Substitutions in a minibinder designed against UTP18

The target is the UTP18 small subunit processome component from Percomorphaceae, possibly one domain of it.

Target sequence: QMKKCLHANSARPSEDKLTTVQFHPSAQVVMTAGMDRSISLFQLQVDGKTNPKIQSIHLERFPVHKARFSLDGETVIATSLRNKMFYLYDMMEGRVVPVHSVR

Starting binder sequence: MEIYLVVVQVAGQLFPVAFKSSKSALKLLNKIKDEKLGEVLSYYNSSGQKNGDYSVDDEKKKNDEELVEEVKEIIEEVLEEQ

Computed backbone of the complex, before any changes:
């Protein structure tokens, strides 16, 4: 049996669920994001004891379905199944930019 | 280079730990699971492939601060043993 025996759905509140874990394309940084409406960035030290959180971004009423680094690693794009808008996070300036769809 | 990531969640805190060795990453995962500490959320290889989620079924026996410190000690132990 595959991963079903790991009790992923039955033992955990849904808001703790991570939907994204992605390595930065060029830096030793990892991003996590999920249903708790947060995006977190961590500085990774491989085989090291400290992995400090660089940034934590909370997106009001926006459980994150998917987040990804842009190819150049300067932006994070975040989307939600609960909202047609999306967010851009500018890593260089530390700015969160809401983007609304245009019909 | 392959990097193996274990993300441990305990008491609402996330502890990502990166290893060069899958053996060491799985050792951490199994120790957290065997000690019934918090929740180990996921194990990833460097390509981003998720290998599993874990949750603790038993009611915790310790307060949140004790659980966090025990998890930190296990992480340190595994890192020192490789």
């Amino acid at each position: 049996q595959m991963k079903k025996c790991l009790h992923a759905n039955s033992a955990r509140p849904s808001e703790d669920k991570l939907t994204t874990v992605q390595f930065h394309p060029s830096a030793q940084v990892v991003m996590t994001a999920g249903m708790d409406r947060s995006i977190s960035l961590f500085q990774l030290q491989v085989d090291g004891k400290t992995n400090p959180k660089i940034q934590s971004i909370h997106l009001e009423r926006f459980p994150v379905h998917k987040a990804r680094f842009s190819l150049d690693g300067e932006t994070v794009i975040a989307t939600s199944l609960r909202n047609k808008m999306f967010y851009l996070y500018d890593m260089m300036e530390g700015r969160v930019v809401p983007v609304h769809s245009v019909r | 280079m392959e990097i193996y990531l274990v993300v441990v969640q305990v008491a609402g805190q996330l502890f990502p730990v990166a290893f060069k060795s899958s053996k060491s990453a799985l050792k951490l995962l199994n120790k957290i699971k065997d000690e019934k500490l918090g929740e180990v959320l996921s194990y990833y290889n460097s390509s981003g492939q998720k290998n599993g989620d874990y949750s603790v079924d038993d009611e915790k026996k310790k307060n949140d601060e004790e659980l966090v410190e025990e998890v930190k000690e296990i992480i340190e132990e595994v890192l020192e043993e490789q």

All structures and effects on binding described here are computed, and none is measured.

Trial 1 makes Leu14Ile and Ser55Tyr in the starting binder, and predicted affinity rises. In strand 2, Ile14 keeps leucine's hydrophobic contacts with target Leu18 and Phe42 but leaves Thr32. In strand 4, Tyr55 grazes target Cys5 and Ser14, where serine had no lasting contact. The binder also repositions, so neither substitution can be credited alone. This design becomes the current lead.

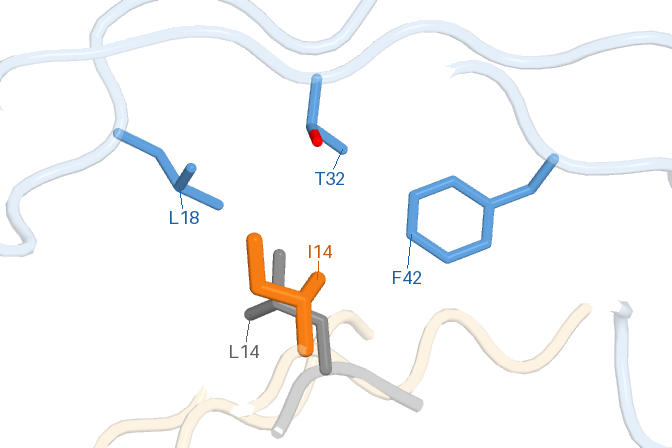
Leu14Ile with target Leu18, Thr32 and Phe42; in close-ups the old side chain is gray, the new one orange and target residues blue. Dashes in these pictures mark polar contacts in a single prediction; the text counts only contacts that most of the models share.

Trial 2 introduces Leu5Val and Pro16Arg, and computed binding goes down sharply. Leu5, in strand 1, had rested against target Phe23, while Pro16, in strand 2, lay on target Phe42 and hydrogen-bonded through its backbone to target Asn51. The variant cannot be placed reliably. A long, charged arginine may suit proline's hydrophobic site poorly. Both substitutions are dropped.

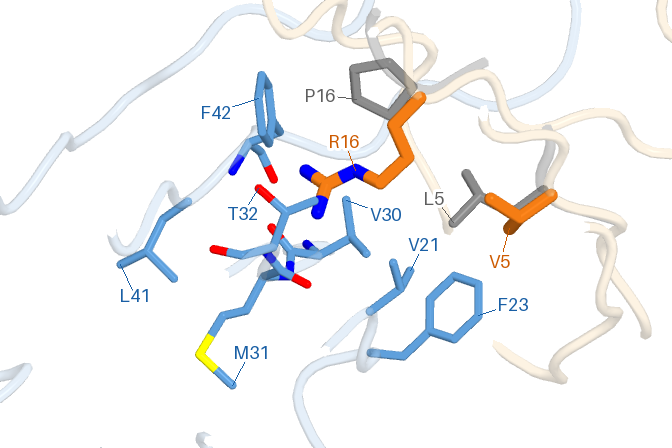
Pro16Arg and Leu5Val overlaid on the earlier pose, with target residues including Phe23, Val30 and Phe42.

With Leu5Gly and Phe19Ile in trial 3, predicted affinity falls steeply, and no dependable binding arrangement emerges. Glycine removes the side chain that met target Phe23 and generally destabilizes strands. Phe19, in strand 2, only brushed target Val46 and Asp47, but could matter to the binder's own fold. The current lead stays.

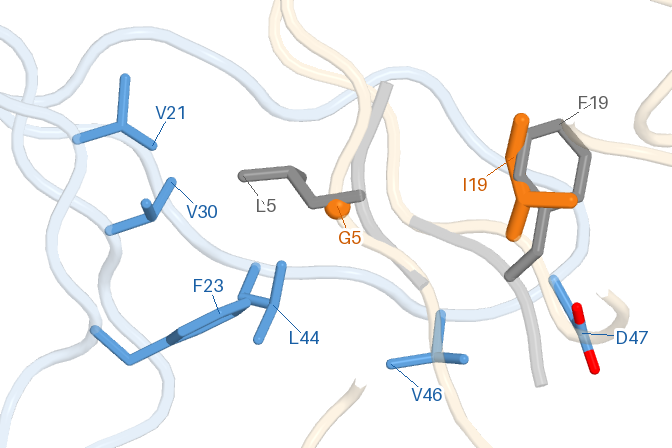
Leu5Gly and Phe19Ile overlaid on the earlier pose, with target residues including Phe23, Val46 and Asp47.

Trial 4 pairs Val40Phe with Tyr44Thr, and computed binding goes up. Neither strand 3 position had a persistent contact in the current lead. Now Phe40 reaches target Leu18, taking over from binder Leu41, and Thr44 lightly meets target Phe23. As the binder resettles, its Ser46 gains target Phe23 while its Ile3 loses it. The added aromatic surface against a hydrophobic leucine is a plausible contributor. Both substitutions are carried forward.

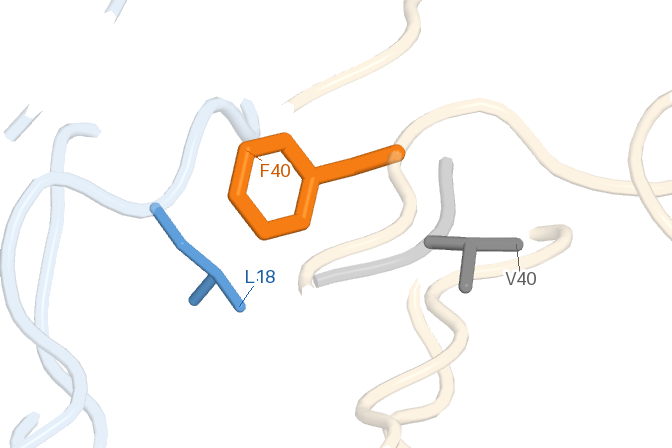
Val40Phe beside target Leu18, with the old binder overlaid on the new pose.

Trial 5 tests Pro16Trp and Leu79Trp, and predicted affinity falls a long way. Pro16 had contacted target Phe42 and Asn51, and Leu79, in helix 2, had leaned on the target loop at Asp47 and Lys49. No trustworthy complex is obtained. Tryptophan is largely hydrophobic, so bulk at one or both sites is the likelier problem. Neither is kept.

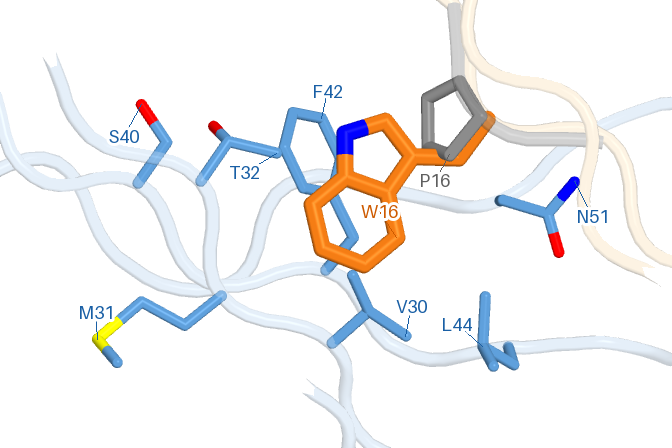
Pro16Trp overlaid on the earlier pose, with target residues including Phe42, Leu44 and Asn51.

In trial 6, Ile3Leu, Ala18Tyr, Asn45Met and Tyr55Arg together send computed binding far down. Ala18, in strand 2, had touched target Leu44 and Val46 and formed a backbone-to-backbone hydrogen bond with Asp47. Tyr18 keeps target Leu44 but trades the others for Gln45. Leu3 loses target Val46, and Arg55 gives up tyrosine's contact with target Lys17. Met45 settles against target Phe23, apparently too little to compensate in the shifted complex. All four are discarded.

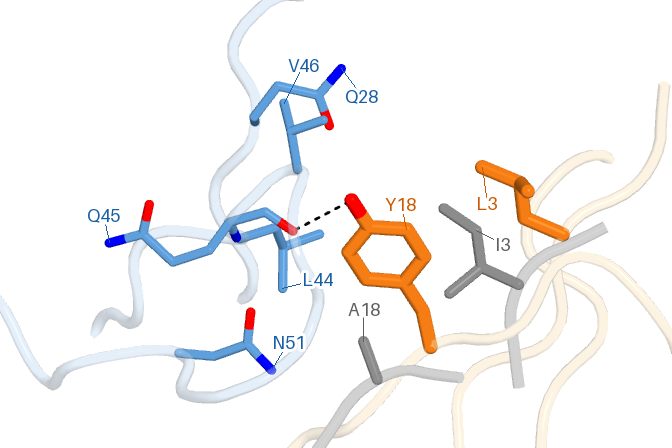
Ala18Tyr and Ile3Leu with target residues including Leu44, Gln45 and Val46.

Predicted affinity falls with Ala18Lys and Asp58Lys in trial 7. Lys18 retains target Leu44 and Val46, but hydrogen-bonds to the backbone of Gln45 and Gly48 instead of Asp47. The binder moves, and its Lys20 also lets go of target Asp47. Loop residue 58 loses only a faint contact with target Arg12. As with tyrosine, a longer side chain at 18 seems to disturb the backbone pairing. The current lead is unchanged.

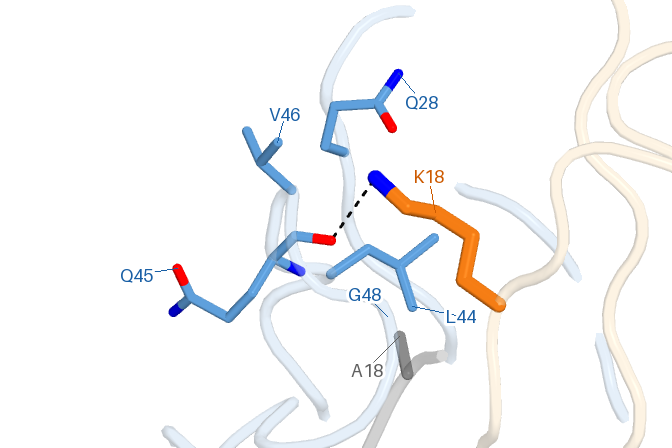
Ala18Lys with target residues including Gln45, Val46 and Gly48.

Trial 8 combines Gln9Tyr, Ala18Leu, Phe40Thr and Gln82Asn, and computed binding goes down heavily. Gln9, in strand 1, had hydrogen-bonded to the backbone of target Asp16 and, like Phe40, contacted target Leu18. Ala18 and the terminal Gln82 both bonded to target Asp47. With both ends of the interface altered, the variant has no credible placement and the cause cannot be singled out. None is retained.

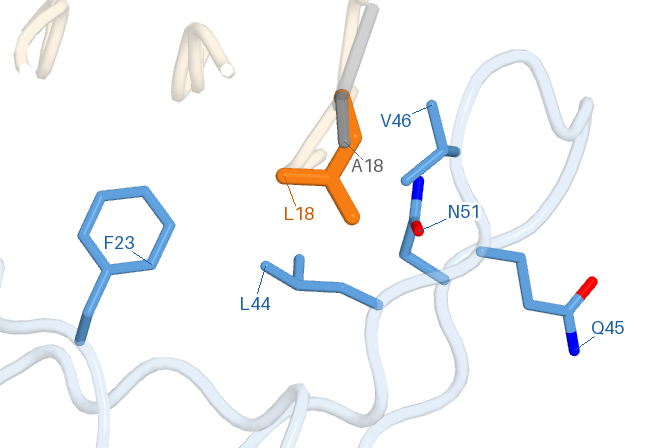
Ala18Leu overlaid on the earlier pose, with target residues including Leu44, Val46 and Asn51.

Trial 9 brings Leu5Ala and Glu39Asp, and predicted affinity rises. Ala5 still meets target Phe23, although it no longer reaches Val30, and binder Ile3 and Thr44 close in on that same ring. In strand 3, Glu39 had sat near the like-charged target Asp16, whereas the shorter Asp39 stays clear. Closer packing, reduced repulsion or both may outweigh the losses, which include binder Lys20's backbone bond to target Asp47. The variant becomes the current lead.

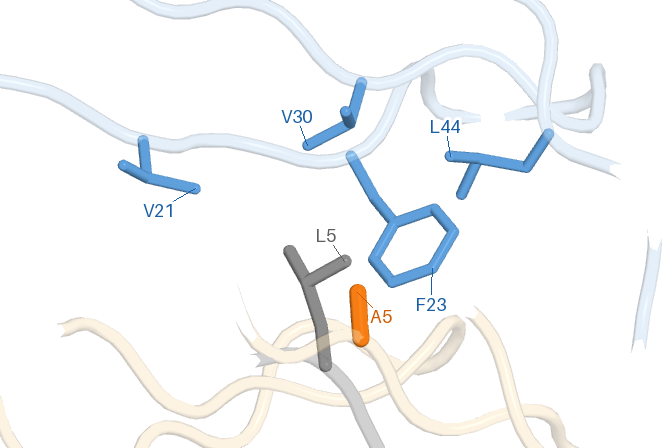
Leu5Ala with target Val21, Phe23, Val30 and Leu44.

Gln9Asp, Phe19Met and Leu79Met make up trial 10, in which predicted affinity falls substantially. Gln9 had hydrogen-bonded to the backbone of target Asp16 and Leu18. Asp9 still touches Leu18 but makes neither bond, consistent with a shorter side chain that lacks an amide donor. Met79 loses target Asp47 and Lys49 and, like Met19, only skims Val46. Binder Ala18's bond to target Asp47 also disappears. The substitutions are set aside.

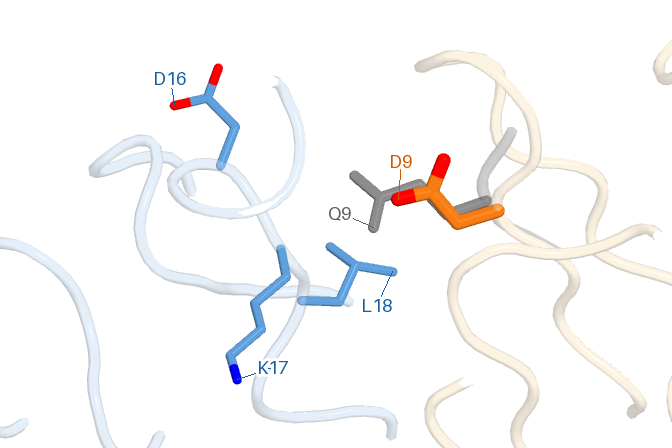
Gln9Asp with target Asp16, Lys17 and Leu18.

Trial 11 applies Ile14Met and Ser42Asn, and computed binding goes down markedly. Ile14 had contacted target Leu18 and Phe42, and Ser42, in strand 3, lay against target Val21. The variant's position on the target is uncertain. Flexible methionine may fit less snugly than isoleucine, or the larger, polar asparagine may crowd the valine. The current lead stands.

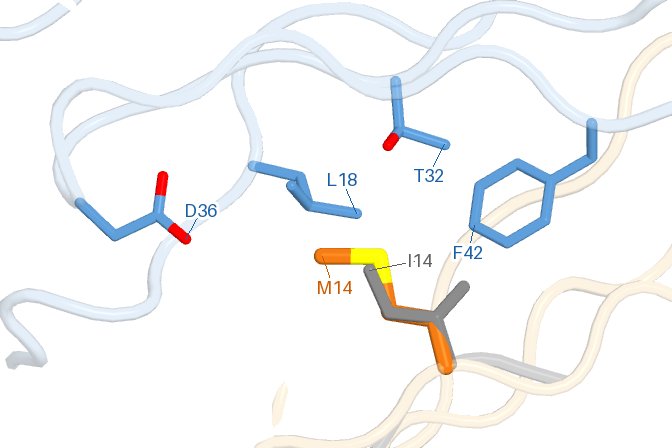
Ile14Met overlaid on the earlier pose, with target Leu18, Thr32, Asp36 and Phe42.

Computed binding goes up in trial 12, which makes Lys20Ala, Gly38Ala, Tyr43Leu and Lys60Arg. In the loop after strand 2, Ala20 gives up lysine's contact with target Val46 and restores a backbone hydrogen bond to Asp47. The other three positions, in loops and strand 3, remain off the interface, while binder Tyr55 loses a bond to the backbone of target Leu18. These contacts only partly explain the gain. All four substitutions enter the current lead.

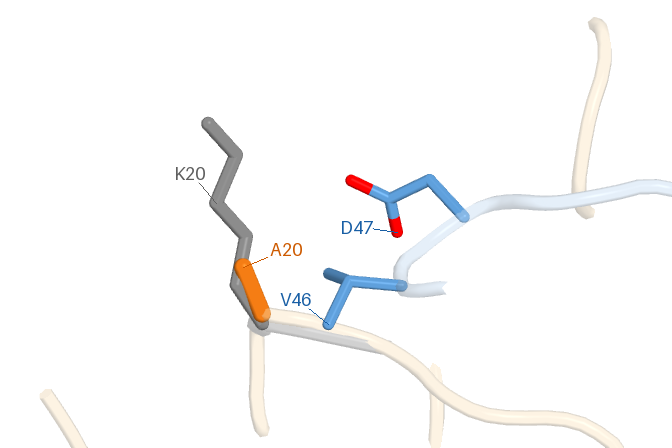
Lys20Ala with target Val46 and Asp47.

In trial 13, Gln9His and Phe40Tyr make predicted affinity fall. His9 bonds to the backbone of target Asp16 but no longer to that of Leu18. Tyr40 keeps target Leu18 and loses Val21, perhaps because its hydroxyl is unwelcome on this hydrophobic surface. The binder shifts, separating its Ile14 from target Leu18 and bringing its Asp39 near the like-charged target Asp16. Neither substitution is adopted.

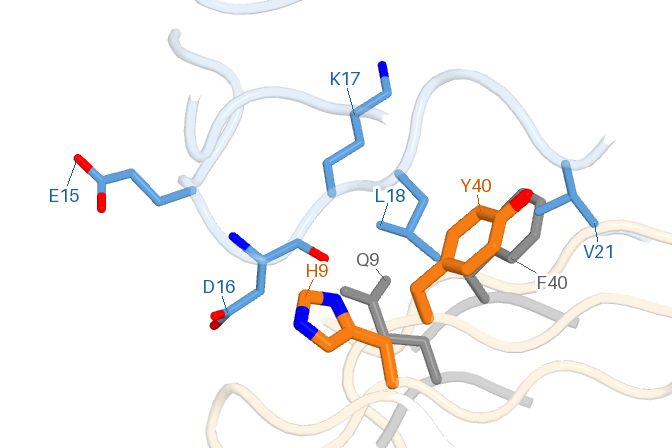
Gln9His and Phe40Tyr with target residues including Asp16, Leu18 and Val21.

Trial 14 carries Ala5Ile, Gly12Lys, Tyr55Phe and Gln82His, and computed binding goes down by a wide margin. Ile5 adds target Leu44 to its contact with Phe23, loop residue Lys12 lies against target Asp16, and Phe55 adds target Ala8 to Lys17. His82, however, loses glutamine's hydrogen bond to target Asp47, and the repositioned binder parts from target Val21 at Ser42. The extra packing does not yield a better prediction, and the set is rejected.

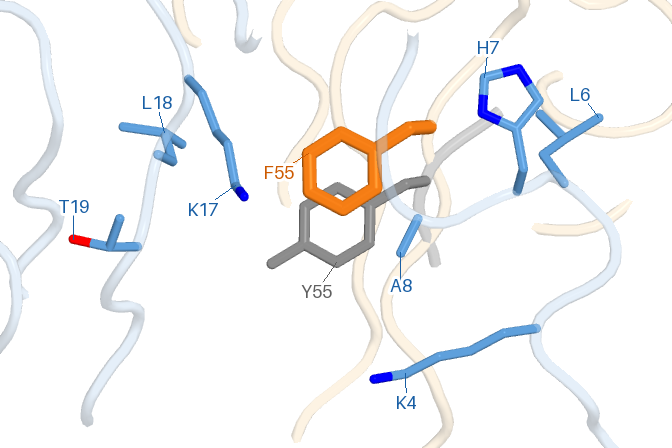
Tyr55Phe with target residues including Ala8, Lys17 and Leu18.

With Asp53Glu and Asn63Ser in trial 15, predicted affinity is essentially unchanged. Neither position, in strand 4 and a loop respectively, holds a contact with the target before or after, and each keeps its acidic or polar character. Binder Ser42 loses target Val21 without evident cost. The current lead remains as it was.

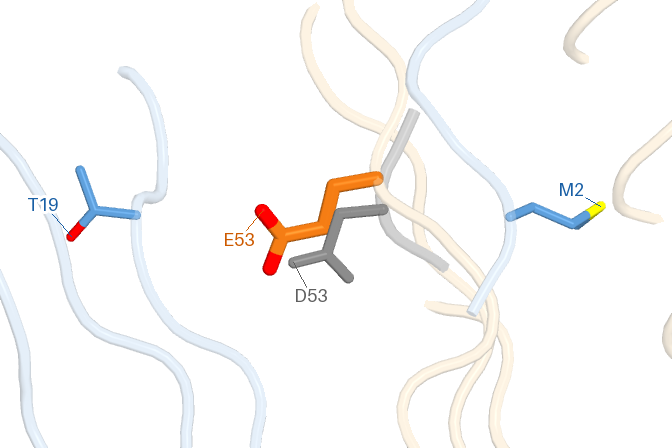
Asp53Glu with target Met2 and Thr19.

Trial 16 introduces Glu59Ile and Leu79Arg, and computed binding goes down. Loop position 59 stays away from the target. Arg79 hydrogen-bonds to the backbone of target Gly48 and Lys49 but gives up leucine's contact with Asp47. Binder Ala18, Ala20 and Gln82 all lose their bonds to target Asp47 too, which probably costs more than is gained from arginine's bonds and a restored bond from binder Tyr55 to target Leu18. Both are dropped.

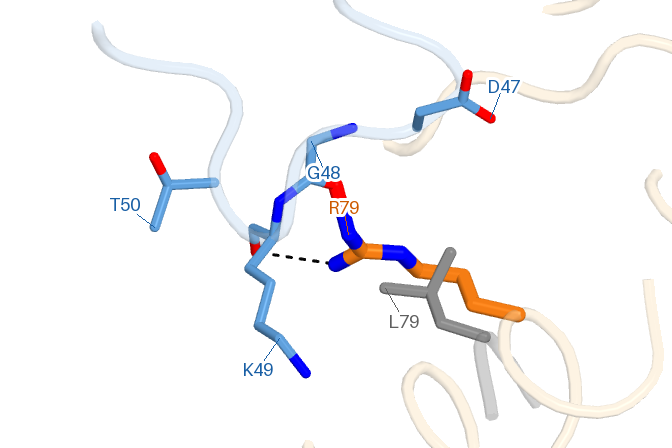
Leu79Arg with target Asp47, Gly48, Lys49 and Thr50.

Trial 17 makes Asn51Ile, Asp53Glu and Asn63Ser, and predicted affinity rises. The latter two were neutral in trial 15, which points to Asn51Ile, at least in their company. Yet Ile51 has no lasting target contact, so its effect is presumably indirect. Isoleucine favors strands and may steady strand 4, where binder Tyr55 regains its bond to the backbone of target Leu18. All three are kept.

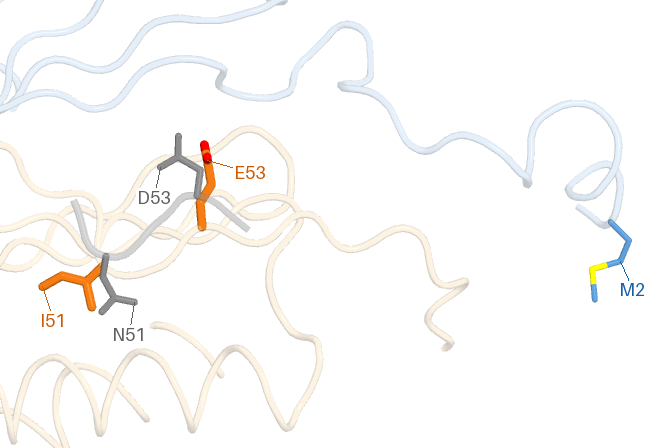
Asn51Ile and Asp53Glu with target Met2.

The design from trial 17 is the best overall, with a confidently modelled interface and predicted affinity far above the start. It carries Leu5Ala, Leu14Ile, Lys20Ala, Gly38Ala, Glu39Asp, Val40Phe, Tyr43Leu, Tyr44Thr, Asn51Ile, Asp53Glu, Ser55Tyr, Lys60Arg and Asn63Ser.

Final binder sequence: MEIYAVVVQVAGQIFPVAFASSKSALKLLNKIKDEKLADFLSLTNSSGQKIGEYYVDDERKKSDEELVEEVKEIIEEVLEEQ

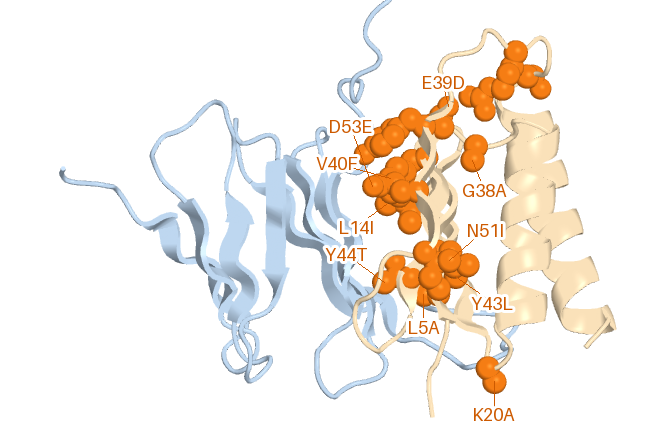
The final complex, with the target pale blue, the binder pale orange and side chains that differ from the start as orange spheres.

The predictions favor a binder that covers the target's hydrophobic strand surface and hydrogen-bonds to the loops on either side, although most positions were changed only in combination. Target Leu18, Val21 and Phe42 are best met by nonpolar side chains, namely binder Val7, Ile14, Pro16 and Phe40. Around target Phe23, the favored arrangement is a small Ala5 accompanied by Ile3, Thr44 and Ser46. At the loop spanning target Asp16 to Leu18, the predictions favor the neutral amide of Gln9 and the ring and hydroxyl of Tyr55, supported by the backbone of Val56. At target Asp47, they favor alanines at binder 18 and 20, whose backbones form the bonds, together with Leu79 and the amide of Gln82. Away from the interface, they favor isoleucine at binder 51.

The predictions argue against larger side chains at binder 16 and 18, glycine at 5, polar groups at 40, replacement of Gln9 or Leu79, and acidic side chains reaching toward target Asp16. Above all, they disfavor new contacts gained at the expense of the hydrogen bonds to target Asp47.